Q: What is the target, and where does the binder sit?

A: It is an HMA domain-containing protein from Leisingera sp. ANG-M7, possibly just one domain of it. The binder, a nanobody, sits against a helix and a neighbouring strand. All structures and effects on binding discussed here are computed, not measured.

Q: Here is the target sequence: MSIVGWRPGVRTIDLINKVKDLKSCRLGVAKREVDLLLASGDFQIGFEIDADDWEEVVRELNSIGVDVEISEGN

And the starting nanobody: QVQLVESGGGSVQAGGSLRLSCAASGQTSSISALGWFRQAPGKEREGVAALSSEYHVKYYADSVKGRFTVSLDNAKNTVYLQMNSLKPEDTALYYCAASSRALPKFRRLESWDYWGQGTQVTVSA

Modelled complex:
Amino acid sequence: MSIVGWRPGVRTIDLINKVKDLKSCRLGVAKREVDLLLASGDFQIGFEIDADDWEEVVRELNSIGVDVEISEGN
Amino acid sequence: QVQLVESGGGSVQAGGSLRLSCAASGQTSSISALGWFRQAPGKEREGVAALSSEYHVKYYADSVKGRFTVSLDNAKNTVYLQMNSLKPEDTALYYCAASSRALPKFRRLESWDYWGQGTQVTVSA
């Protein structure tokens, strides 16, 4: 799953906290990735999620104000 | 009842581009997801790209990611597939599909309630 864009009104602090939780990383790492996402049209935040949890993650990220892509292999 | 009509198919050389359109009509308020599937001769129908407008999420098969873009015009109830850098392996009958589920299973054809008749895409080497 990847965060690939943002919409006007994106809740930046909620996004930083959500990225931190999704990637199990330090807050400073999450903030840097969010800053790159917001500054660049080409940067994407990629992470793996459980197949059973993906629907709730999609709903939450949409509520925060970001666009998501799901890529499924063979 | 929902009707789906595809257009924009055709023949193109490898490296070329095509844009497919799918117009939805009827009880379109019941549609929460729209997508594109394809079937090559002798192969099973497979998911290409889809989107849920409610949740701002897009789905892509790995084989088309970076080359194909799915988009939606809500005012026209029309989903598009922009196909760039086309390869002979993309040759197939392309179908539009719709689901009443906001997050249908991309690889599970039974999650998709309505289907178009298909439009042929042929990519020559």

Numbering runs sequentially along each chain, without an antibody scheme. How are the two arranged?

A: The nanobody's CDR2 and adjoining framework pair backbone to backbone with the target strand at Val68, Ile70 and Glu72. CDR3 reaches the helix and the target's tail. Below, substituted residues are always the nanobody's, and the residues they touch are the target's.

Q: The first step puts phenylalanine in place of CDR3's Leu103, which rests against Trp54, Glu55 and Val58 on the helix. What happens?

A: It outperforms the start in silico and becomes the current lead. The ring keeps those partners and adds Arg59, probably because it covers more of the helix. The nanobody's His56 also gains hydrogen bonds to Asn62 and Asp67.

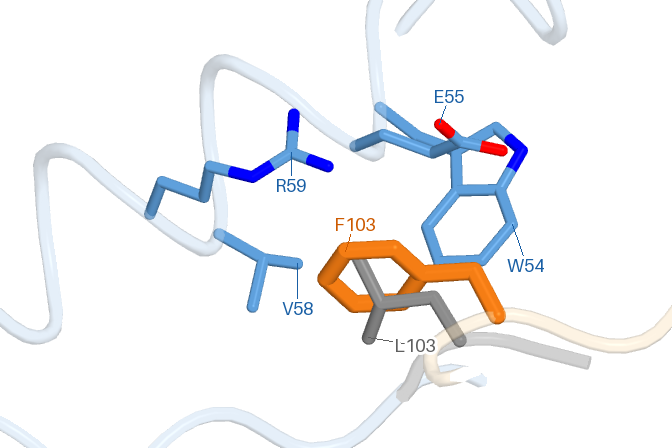
Phenylalanine in place of Leu103 beside target Trp54, Glu55, Val58 and Arg59, with old side chains gray, new ones orange and target residues blue. Throughout, dashed lines are the polar contacts of just the one model drawn; the description keeps to bonds found in a majority of the models.

Q: Next, isoleucine replaces CDR2's Val57, which nestles against Val58, Val68 and Ile70, and methionine replaces CDR3's Phe106, which lies against Glu72. How does that fare?

A: The pair underperforms badly in silico, with no reliable placement on the target. Isoleucine may crowd a snug hydrophobic spot, but methionine could also be responsible.

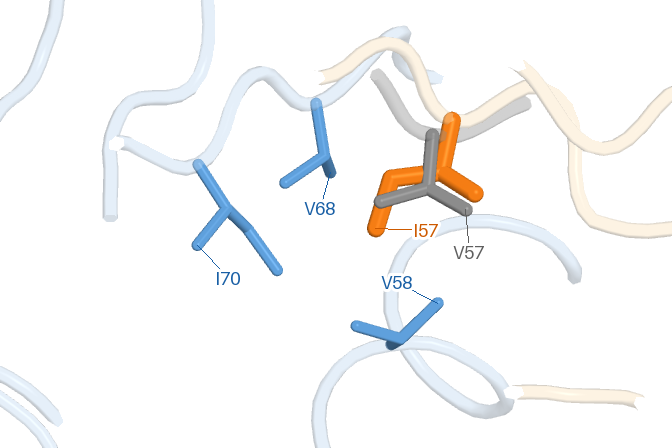
Isoleucine in place of Val57, with target Val58, Val68 and Ile70.

Q: What about phenylalanine in place of Tyr55, aspartate in place of Tyr59 and leucine in place of Phe106? Tyr55 hydrogen-bonds to Arg59, Tyr59 touches Trp54 and Ile70, and Phe106 touches Glu72.

A: This variant underperforms by a wide margin in silico, and its pose is uncertain. A charge beside hydrophobic Ile70 is a plausible cost, though the effects cannot be separated.

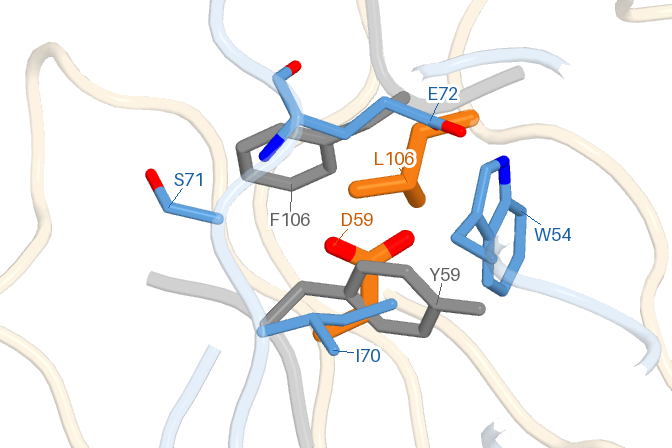
Aspartate in place of Tyr59 and leucine in place of Phe106, with target Trp54, Ile70, Ser71 and Glu72.

Q: And proline alone in place of Tyr55, the CDR2 residue lying along Arg59?

A: It underperforms in silico, without a dependable pose. Proline offers little reach and restricts the backbone, which may disturb the loop leading into the paired strand.

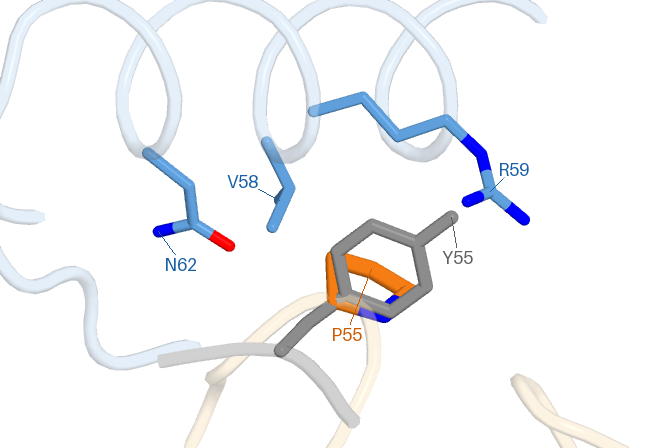
Proline in place of Tyr55, with target Val58, Arg59 and Asn62.

Q: CDR2's His56 touches Arg7, hydrogen-bonds to Asp67, and has backbone bonds to Asn62 and Val68. What does tyrosine in its place do?

A: It roughly ties in silico, so histidine stays. Tyrosine keeps the backbone bonds and lies against Arg7, Asn62 and Asp67. The Asp67 hydrogen bond goes, as does one from the nanobody's Glu46 to Asn74, suggesting that neither is essential.

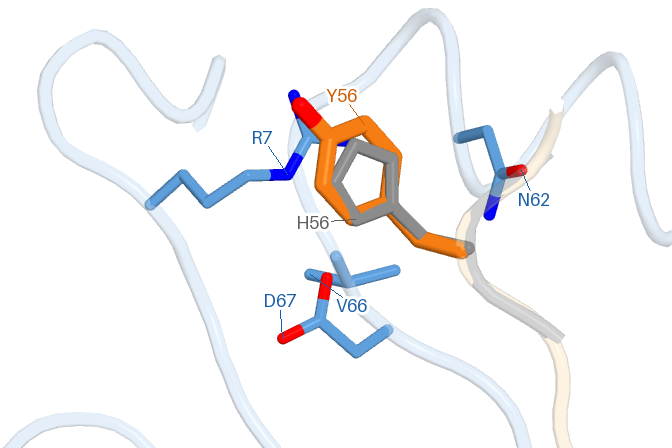
Tyrosine in place of His56, with target Arg7, Asn62, Val66 and Asp67.

Q: Suppose alanine takes the place of Val57, amid Val58, Val68 and Ile70?

A: That underperforms the current lead in silico, and no trustworthy complex emerges. A lone methyl group probably leaves the space between helix and strand underfilled.

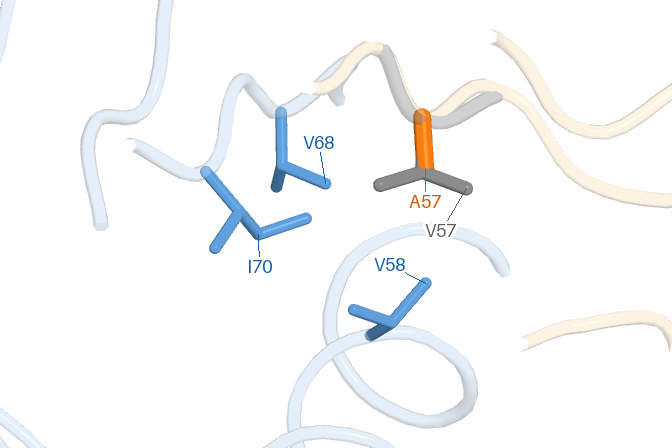
Alanine in place of Val57, with target Val58, Val68 and Ile70.

Q: Now leucine replaces Tyr55, giving up its hydroxyl beside Arg59, and phenylalanine replaces CDR3's Arg107, which bonds to Gly73's backbone and touches Asn74. The result?

A: Together they outperform in silico and are carried forward. Leu55 still lies against Arg59, Phe107 meets Trp54, and the nanobody's Phe103 trades Arg59 for Ile70. Added hydrophobic contact may explain the gain, but neither substitution can be credited alone.

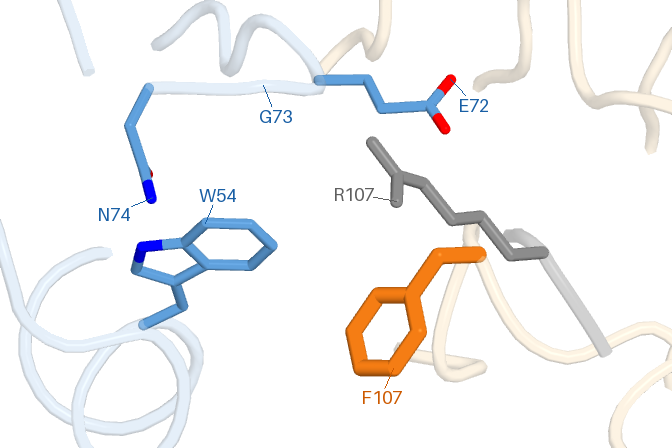
Phenylalanine in place of Arg107, with target Trp54, Glu72, Gly73 and Asn74.

Q: Then come phenylalanine in place of Tyr59, leucine in place of Phe106, and arginine back in place of Phe107. The old residues touch Ile70, graze Glu72 and touch Trp54, respectively. How does this compare?

A: In silico the trio outperforms the current lead and replaces it. Phe59 stays on Ile70, Leu106 settles against Glu72 with a backbone hydrogen bond, and Arg107 only brushes Glu72 and Gly73. The closer fit at Glu72 may help, though it is not isolated. Evidently the ring at 107 is dispensable here.

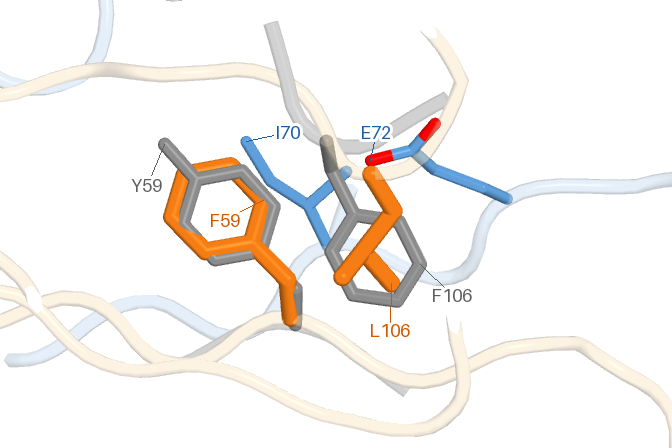
Phenylalanine in place of Tyr59 and leucine in place of Phe106, with target Ile70 and Glu72.

Q: CDR3's Lys105 hydrogen-bonds to the backbone of Ala51. What about arginine in its place?

A: Arginine outperforms lysine in silico, giving a new current lead. It lies against Trp54 and forms a salt bridge with Glu72, while the nanobody's Arg107 regains its bond to Gly73. The flat, charged guanidinium group seems to suit a spot offering both an aromatic ring and a carboxylate.

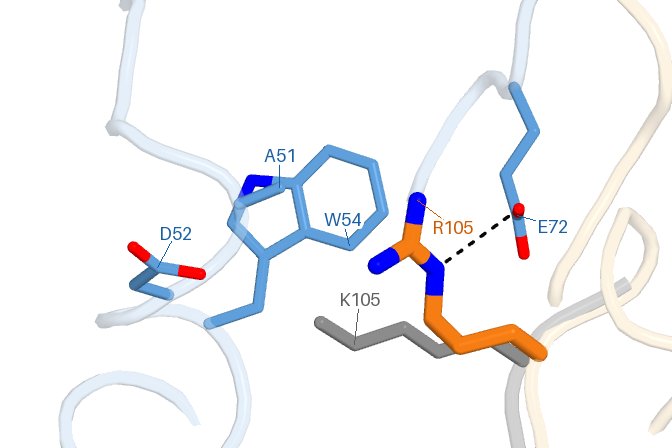
Arginine in place of Lys105, with target Ala51, Asp52, Trp54 and Glu72.

Q: His56 now touches Arg7, Asn62 and Asp67, with backbone bonds to Asn62 and Val68. How does aspartate do in its place?

A: It underperforms heavily in silico. Only faint contact with Asn62 and Val68 remains. Aspartate lacks the ring's surface, and the target's Asp67 may repel it despite nearby Arg7.

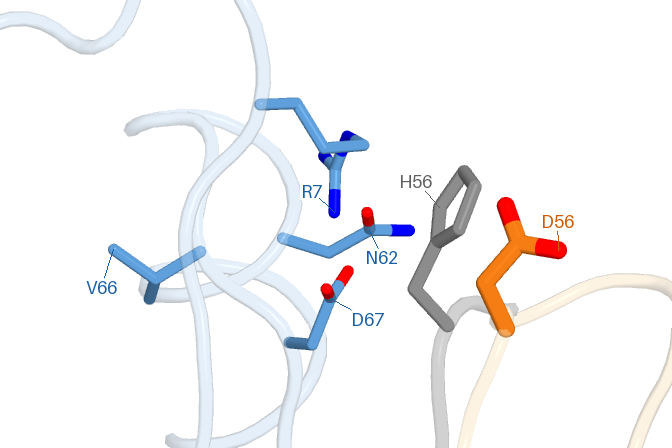
Aspartate in place of His56, with target Arg7, Asn62, Val66 and Asp67.

Q: And phenylalanine in place of His56, among those same neighbours?

A: It comes out about level in silico, and histidine is retained. All the contacts persist, including both backbone bonds. As with tyrosine, a ring appears to matter more than side-chain hydrogen bonding.

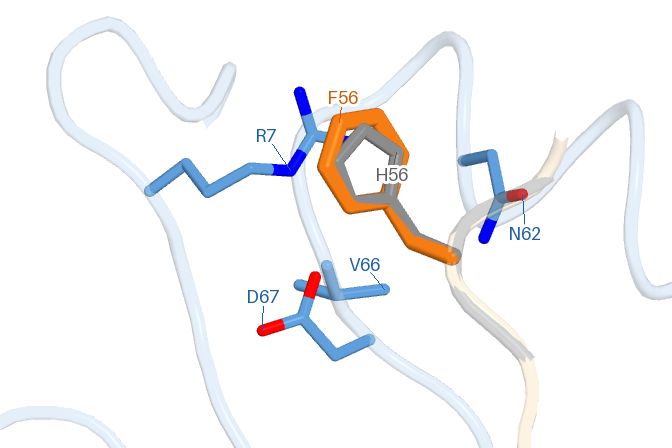
Phenylalanine in place of His56, with target Arg7, Asn62, Val66 and Asp67.

Q: Phe103 spans Trp54, Glu55, Val58 and Ile70. What follows from tyrosine in its place?

A: The design underperforms sharply in silico. Tyrosine keeps only Trp54 and Glu55, and the salt bridge from the nanobody's Arg105 to Glu72 disappears. The hydroxyl probably fits poorly in this hydrophobic patch and displaces the ring.

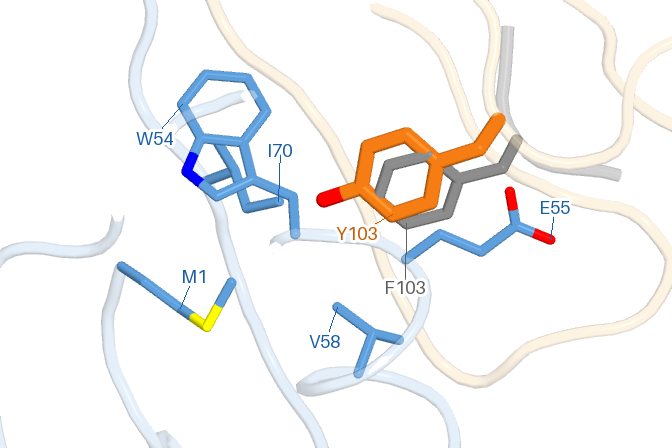
Tyrosine in place of Phe103, with target Met1, Trp54, Glu55, Val58 and Ile70.

Q: What if the original leucine returns in place of Phe103, on that same patch?

A: In silico it underperforms by a long way. Leucine holds the helix but misses Ile70, and the nanobody's His56 loses Asn62 and Asp67. It seems too small to bridge helix and strand.

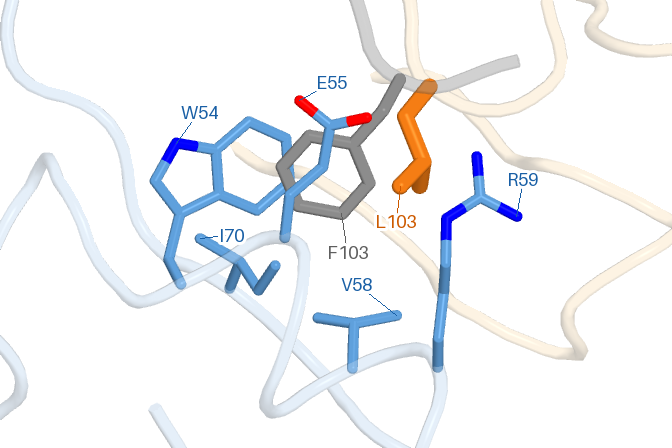
Leucine in place of Phe103, with target Trp54, Glu55, Val58, Arg59 and Ile70.

Q: Another step puts leucine in place of Lys58, tryptophan in place of Phe103 and glycine in place of Leu106. Lys58's backbone pairs with Val68 and Ile70, Phe103 covers the hydrophobic patch, and Leu106 holds Glu72. What is predicted?

A: The combination greatly underperforms in silico and finds no convincing pose. Tryptophan may be too bulky and glycine too flexible, but the cause is unresolved.

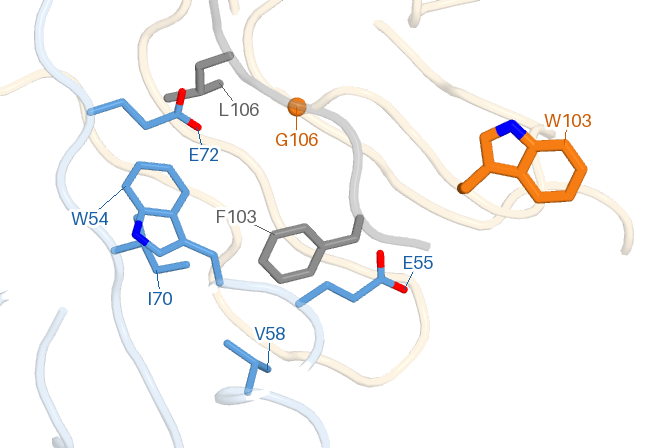
Tryptophan in place of Phe103 and glycine in place of Leu106, laid onto the earlier design's pose, with target Trp54, Glu55, Val58, Ile70 and Glu72.

Q: How about tyrosine in place of Leu55, with prolines in place of Phe103 and Arg107? Leu55 touches Arg59, Phe103 links helix and strand, and Arg107 bonds to Gly73.

A: This severely underperforms in silico. Tyr55 touches Val58 and Arg59 and hydrogen-bonds to the target's Glu55, but Pro103 keeps only Trp54, Pro107 hardly reaches Glu72, and the Arg105 salt bridge is lost. Disruption of CDR3 probably outweighs the new contacts.

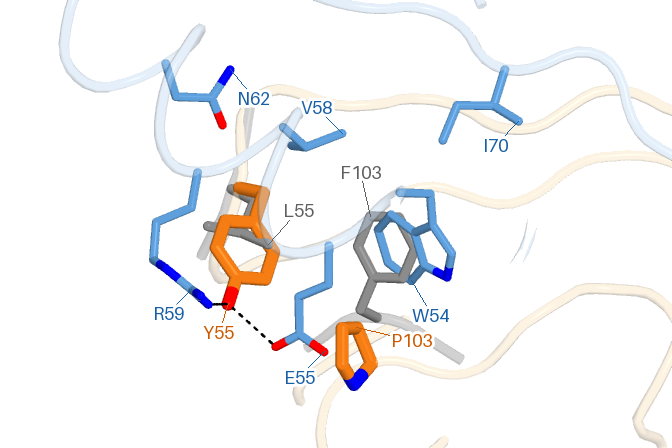
Tyrosine in place of Leu55 and proline in place of Phe103, with target Trp54, Glu55, Val58, Arg59, Asn62 and Ile70.

Q: Consider isoleucine in place of Leu55, beside Arg59, with glycines in place of Arg105 and Arg107, which engage Trp54, Glu72 and Gly73. Where does that land?

A: Far behind the current lead, underperforming in silico. Ile55 merely skims the helix, and both glycines just graze Glu72. Removing two positive charges beside an acidic surface is a likely cost, though isoleucine may contribute.

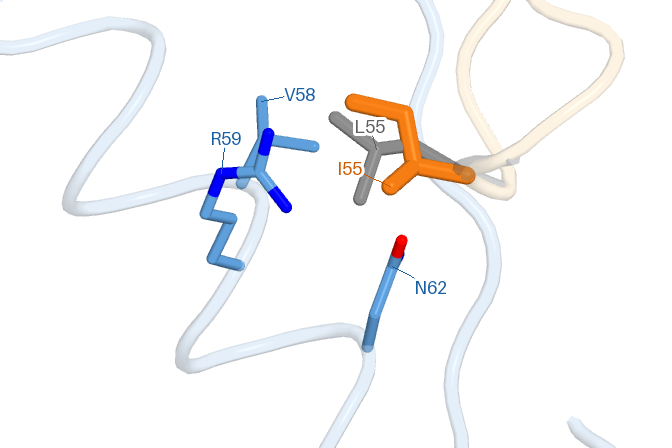
Isoleucine in place of Leu55, with target Val58, Arg59 and Asn62.

Q: What of alanine in place of Val57, between Val58, Val68 and Ile70, together with tyrosine in place of Phe59, on Ile70?

A: The pair underperforms steeply in silico. Tyr59 keeps Ile70, while Ala57 loses it and scarcely meets Val58 and Val68. That fits alanine's earlier showing alone, without clearing tyrosine.

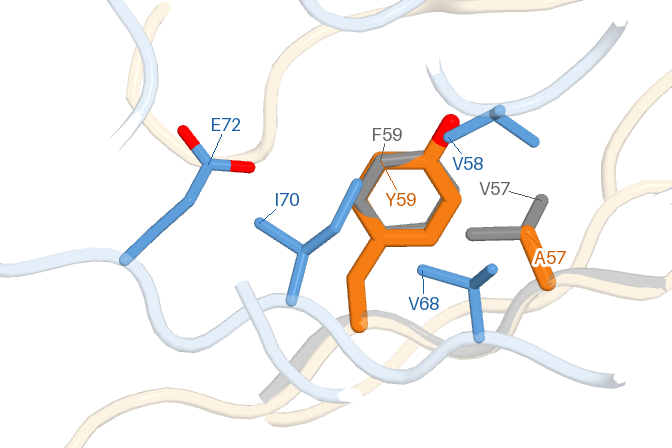
Alanine in place of Val57 and tyrosine in place of Phe59, with target Val58, Val68, Ile70 and Glu72.

Q: Leu55 touches only Arg59. What happens with glycine in its place?

A: Glycine underperforms by a large margin in silico. It makes no lasting target contact, and the nanobody's neighbouring His56 loses Asn62 and Asp67. Leucine may therefore steady the loop as well as touch the helix.

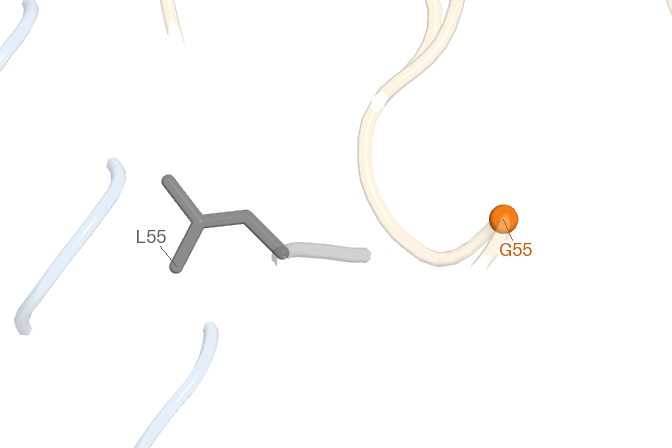
Glycine in place of Leu55, with the old binder laid onto the new pose and no target residue close enough to draw.

Q: And threonine in place of Leu106, which lies against Glu72 and bonds to it through the backbone?

A: It too underperforms drastically in silico. Threonine has no stable target contact, the nanobody's Asp62 loses its backbone pairing with Glu72, and Phe103 slips off Glu55 and Val58. A short, polar, branched side chain may leave CDR3 poorly positioned.

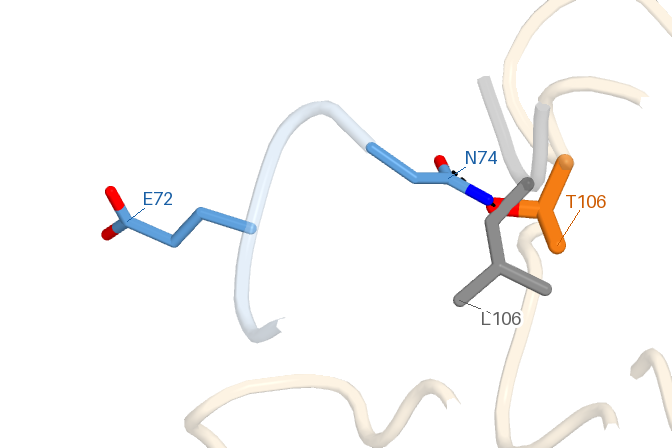
Threonine in place of Leu106, with target Glu72 and Asn74.

Q: Which design is best overall?

A: The one reached by adding Arg105. It differs from the start at Leu55, Phe59, Phe103, Arg105 and Leu106, far outperforms it in silico, and has a confidently predicted interface.

Its sequence is: QVQLVESGGGSVQAGGSLRLSCAASGQTSSISALGWFRQAPGKEREGVAALSSELHVKFYADSVKGRFTVSLDNAKNTVYLQMNSLKPEDTALYYCAASSRAFPRLRRLESWDYWGQGTQVTVSA

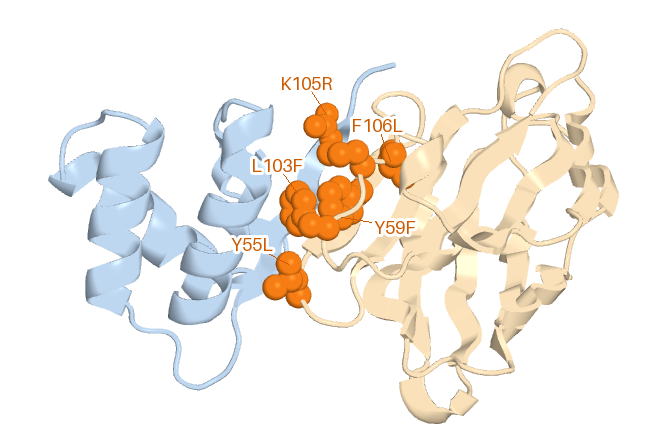
The whole final complex, with the target pale blue, the binder pale orange and side chains that differ from the start as orange spheres.

Q: So what does this target want from a binder?

A: The predictions favor backbone pairing with the target's Val68, Ile70 and Glu72, supplied by nanobody residues 56, 58, 60 and 62, alongside hydrophobic filling between strand and helix. There they prefer valine at 57 and phenylalanine at 103, with Phe59 covering Ile70. Position 56 takes a ring, whether histidine, tyrosine or phenylalanine, and leucine at 55 suits the target's Arg59. Around Glu72 they favor arginine at 105, which also reaches Trp54, and leucine at 106. Arg107 bonds to Gly73, though its own contribution is less certain.

They disfavor glycine or proline at 55, aspartate at 56, alanine at 57, leucine or tyrosine at 103, and threonine at 106. Substitutions seen only in combination remain harder to judge.